# Refining a nanobody against an invasion associated locus B family protein

Target, an invasion associated locus B family protein from Pseudomonadota: MTMDIKKRTISIARNALPVLALAIGLNAATSAAQEVSLPGGANSLQEVHGDWVVTCAISGEGAQAAKSCSMSQEQQDGNSRQRIIAVEIQPSPEGDRATLVLPFGLSLAAGAKLQIDDGAPGQALSFRTCLPGGCIISTTFDEEMREALRSGAELKVHATADGGRETVFAISLRGFGGALNRTAELAG

Starting nanobody: QVQLQESGGGLVQAGGSLRLSCAASGQTFTIKSMGWFRQAPGKEREFVALIFEGDGDAYYADSVQGRFTISRDNAETTVYLQMNSLKPEDTAVYYCAASSSALAVLMRDYQYWGQGTQVTVSS

The site consists mainly of target strands and nearby loops. Nonpolar V101, L131, P132 and I136 share it with charged R83, E88, R97 and R128, and the nanobody meets it with CDR2, CDR3 and part of its framework. Numbering is sequential along each chain, without an antibody scheme. All structures and outcomes are computed predictions, with no experimental measurement behind them.

Each round is compared with the working design, the best so far. Changes are always in the nanobody.

## 1. F52R

Q: What follows from F52R in CDR2?

A: The modelled interface deteriorates. Arginine rests against target P132, as phenylalanine does, so the contacts leave the loss unexplained. F52 stays.

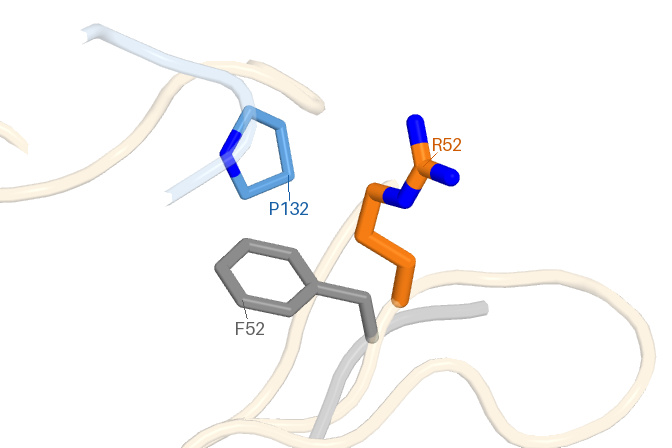
F52R beside target P132, with the old side chain gray, the new one orange and the target blue. Here and below, any dashes link polar atoms that lie close in one sampled model; the description keeps to bonds found in a majority of the models.

## 2. A102D

Q: What does A102D do in CDR3?

A: The modelled interface holds about level. Either side chain only grazes target P132, which may be why the added charge matters little. The change is not kept.

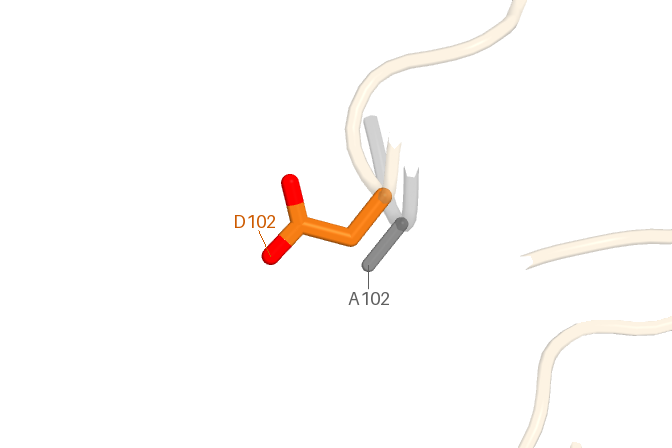
A102D, with no target residue near enough to draw.

## 3. A104Y

Q: How does A104Y, also in CDR3, fare?

A: The modelled interface deteriorates sharply. Alanine has no consistent target contact, yet with tyrosine the nanobody cannot be placed reliably. Perhaps the ring disturbs the loop's shape. A104 remains.

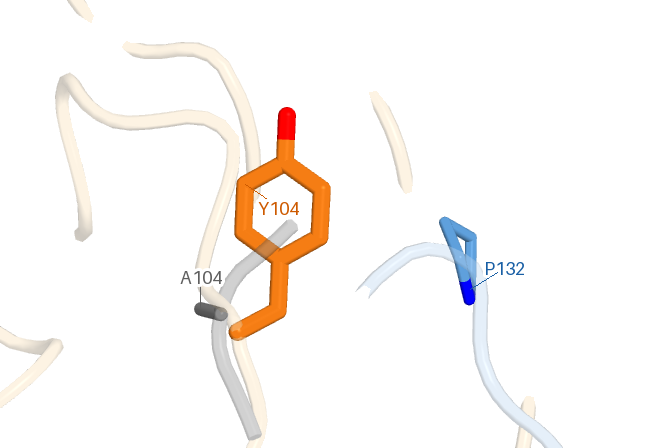
A104Y near target P132.

## 4. R108M

Q: What comes of R108M in CDR3?

A: It improves the modelled interface. Arginine hydrogen-bonds to target S72; methionine gives that up and lies against target E88, keeping the backbone hydrogen bond to that residue. A flexible, nonpolar chain may fit here better. R108M enters the working design.

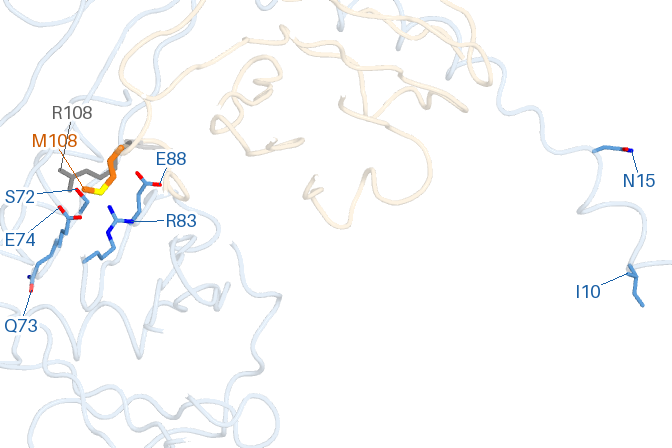
R108M with target residues including S72, E74, R83 and E88.

## 5. L50W/D109Q

Q: What happens with L50W/D109Q, spanning CDR2 and CDR3?

A: The modelled interface deteriorates greatly, and both are dropped. Beforehand, binder L50 brushes target L131 and binder D109 forms a salt bridge with target R83; afterwards, no dependable complex emerges. Added bulk, lost charge or both could be responsible.

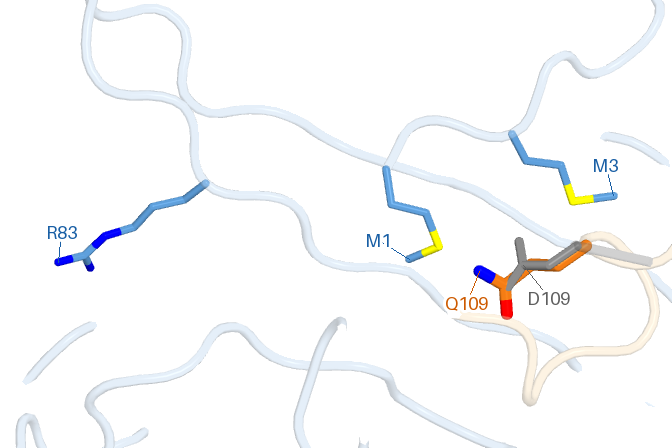
D109Q with target M1, M3 and R83.

## 6. L106R

Q: How does the design respond to L106R in CDR3?

A: Its modelled interface deteriorates severely. Leucine nestles against target E88, T99 and V101, whereas arginine leaves the binding arrangement uncertain. Despite the nearby glutamate, this spot seems to prefer a nonpolar side chain. L106 stays.

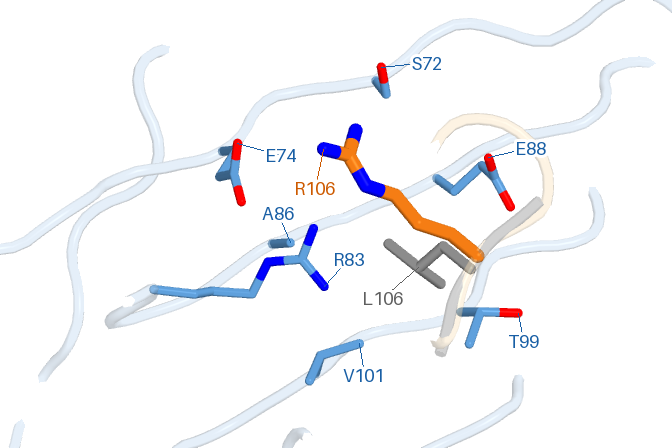
L106R laid onto the earlier design's pose, near target E88, T99 and V101.

## 7. L50V

Q: What is the effect of L50V in CDR2?

A: The modelled interface is essentially unchanged. The shorter valine loses leucine's faint touch on target L131, which apparently contributes little. The working design keeps L50.

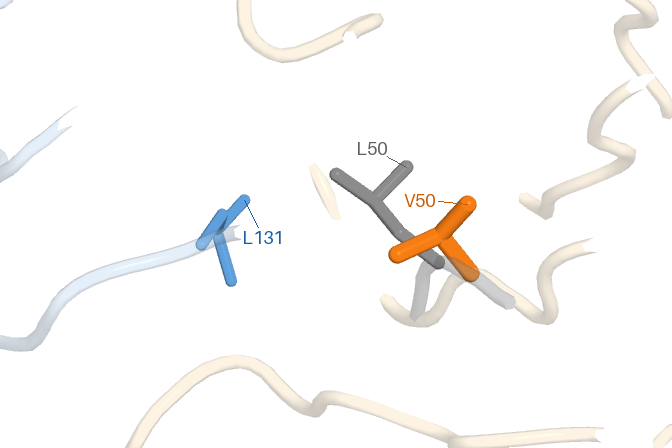
L50V beside target L131.

## 8. Y59D

Q: Where does Y59D in CDR2 lead?

A: The modelled interface improves, and Y59D is carried forward. Tyrosine lies on target L131 and P132. Aspartate keeps the first contact and forms a salt bridge with target R128, while binder D62 loses its own bridge to that arginine. Position 59 may be the better place for the pairing charge.

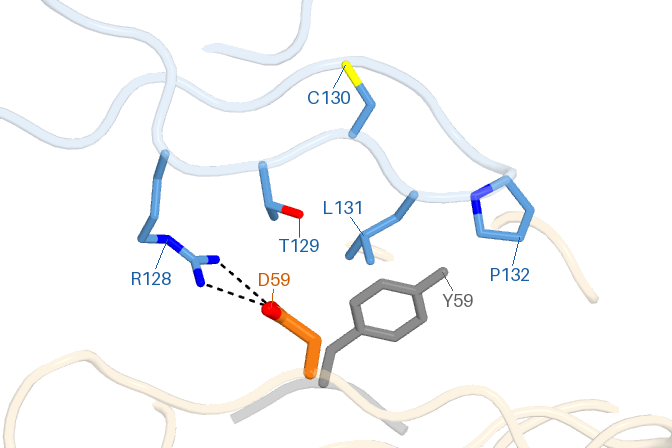
Y59D alongside target R128 through P132.

## 9. V105T

Q: What does V105T bring to CDR3?

A: The modelled interface deteriorates, so valine stays. Valine contacts target V101, G133 and I136. Threonine trades target V101 for L131 and hydrogen-bonds to target R83, while binder E46 loses its salt bridge with target R97. A hydroxyl probably suits this mostly nonpolar patch poorly, even with a bonding partner.

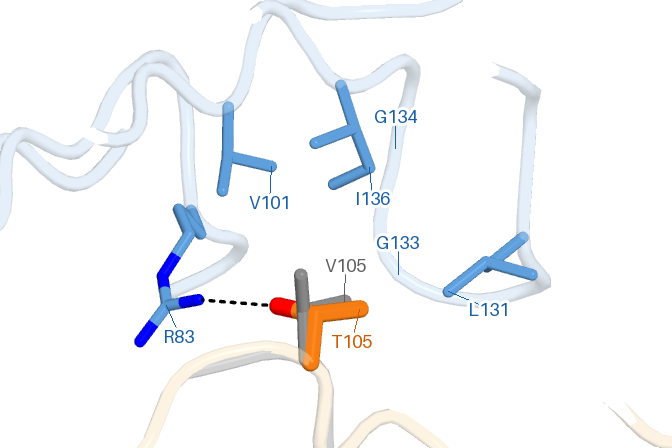
V105T among target R83, V101, L131, G133, G134 and I136.

## 10. A102V/M108Q

Q: How does the CDR3 pair A102V/M108Q turn out?

A: The modelled interface deteriorates markedly, and neither is kept. Binder position 102 still only skims the target. Glutamine hydrogen-bonds to target S72, as arginine does, but lacks methionine's packing against target E88. Binder Y60 also loses its backbone hydrogen bond to target R128. The lost packing may matter, though neither change is tested alone.

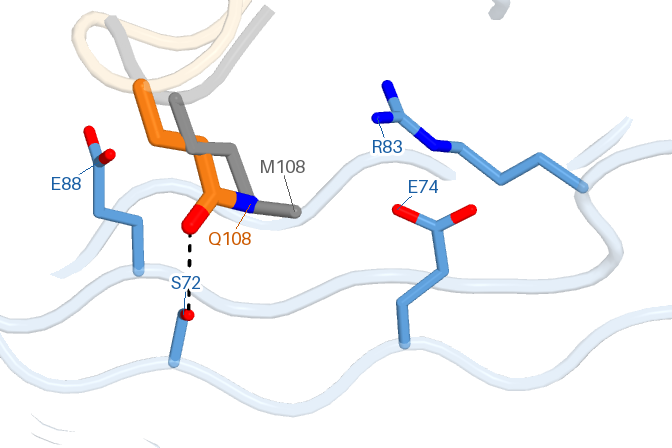
M108Q with target S72, E74, R83 and E88.

## 11. L106Q

Q: What results from L106Q in CDR3?

A: The modelled interface deteriorates steeply, and leucine is retained. Its contacts with target E88, T99 and V101 give way to a complex too uncertain to read. Glutamine is neutral and similar in size, which suggests that polarity itself is costly here.

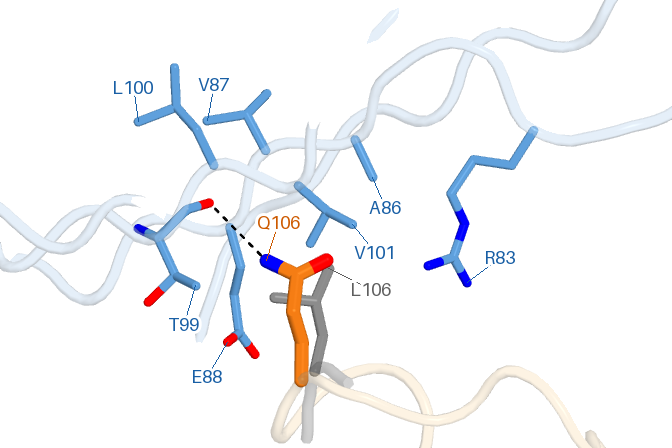
L106Q near target A86, E88, T99 and V101.

## 12. D109S

Q: What about D109S in CDR3?

A: The modelled interface deteriorates substantially. Aspartate pairs with target R83, while serine finds no lasting partner. Other contacts shift too, and the bridge from binder E46 to target R97 disappears. The negative charge may help anchor the loop, and D109 stays.

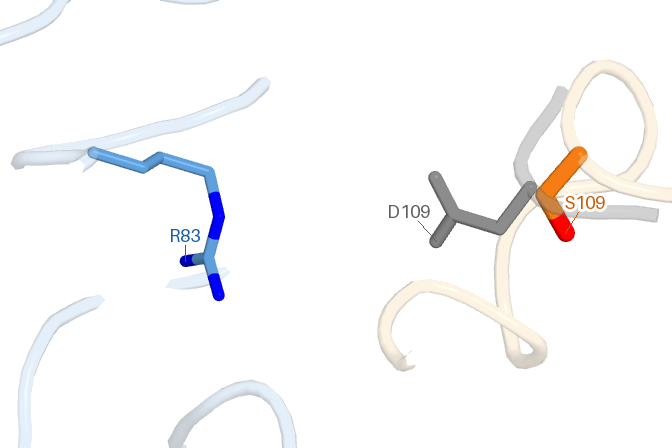
D109S beside target R83.

## 13. L106H

Q: How does L106H in CDR3 compare?

A: The modelled interface deteriorates sharply. Leucine's fit against target E88, T99 and V101 is replaced by no trustworthy placement at all. A flat, polar ring seems a poor substitute, and the change is discarded.

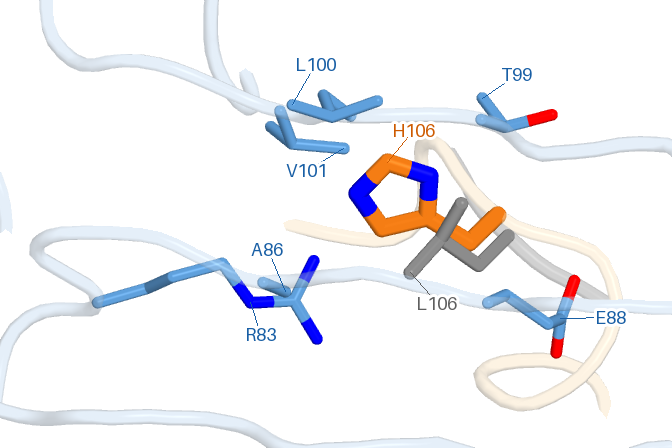
L106H overlaid on the earlier design's pose, near target E88, T99 and V101.

## 14. F52M/L106I

Q: What happens when F52M/L106I alters CDR2 and CDR3?

A: The modelled interface deteriorates greatly, and both are set aside. Methionine preserves phenylalanine's current contacts with target L131 and P132. Isoleucine touches target E88 and T99 but, unlike leucine, misses V101. Its different branching may be the cause, although F52M cannot be ruled out.

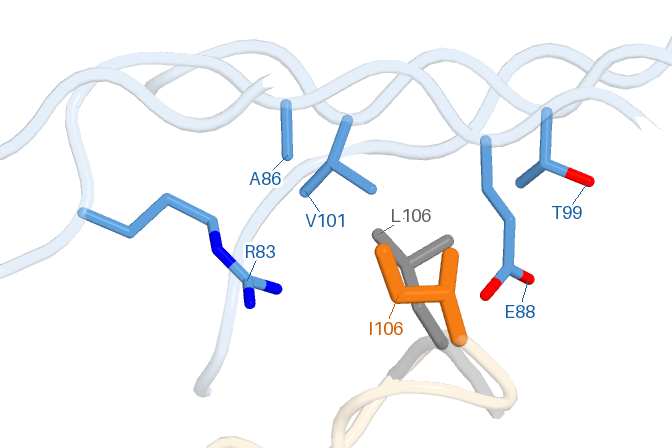
L106I with target R83, A86, E88, T99 and V101.

## 15. F52V/V105I

Q: What does F52V/V105I do in the same two loops?

A: The modelled interface improves, and both are kept. Binder V52 holds on to target P132 but releases L131. Binder I105 keeps valine's contacts and adds target L131 and G134, while binder K43 gains a salt bridge with target E94. Isoleucine may fill the nonpolar patch more fully, but the two effects cannot be separated.

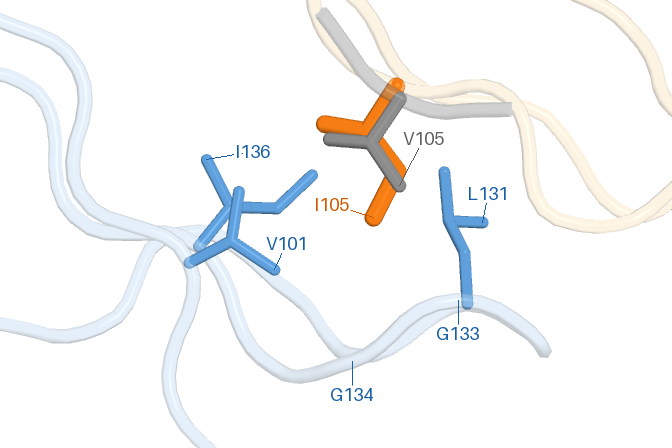
V105I among target V101, L131, G133, G134 and I136.

## The resulting design

The best design overall carries F52V/Y59D/V105I/R108M. Its modelled interface improves greatly on the starting one and is predicted with confidence.

Final sequence: QVQLQESGGGLVQAGGSLRLSCAASGQTFTIKSMGWFRQAPGKEREFVALIVEGDGDADYADSVQGRFTISRDNAETTVYLQMNSLKPEDTAVYYCAASSSALAILMMDYQYWGQGTQVTVSS

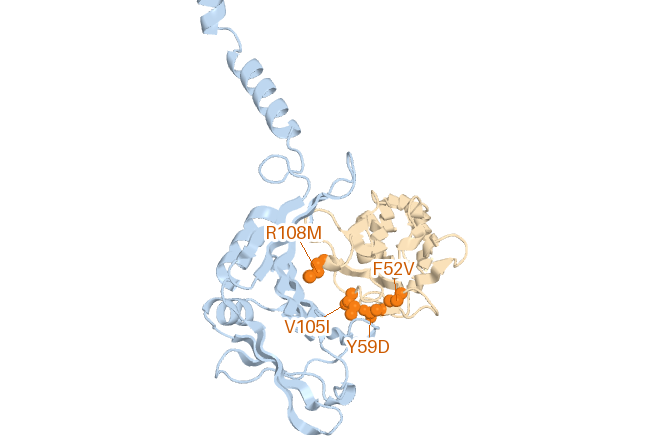
The whole final complex, with the target pale blue, the nanobody pale orange and the changed side chains as orange spheres.

## What this target wants

The predictions favor a nonpolar CDR3 core: leucine at binder 106 against target E88, T99 and V101, isoleucine at 105 (tested with valine at 52) against target V101, L131 and I136, and methionine at 108 along target E88. Around it, they favor aspartates at binder 59 and 109, paired with target R128 and R83 respectively.

They disfavor polar side chains at binder 105 and 106, tyrosine at 104, arginine at 52 and loss of the charge at 109. Here, an extra hydrogen bond is no guarantee of better predicted binding.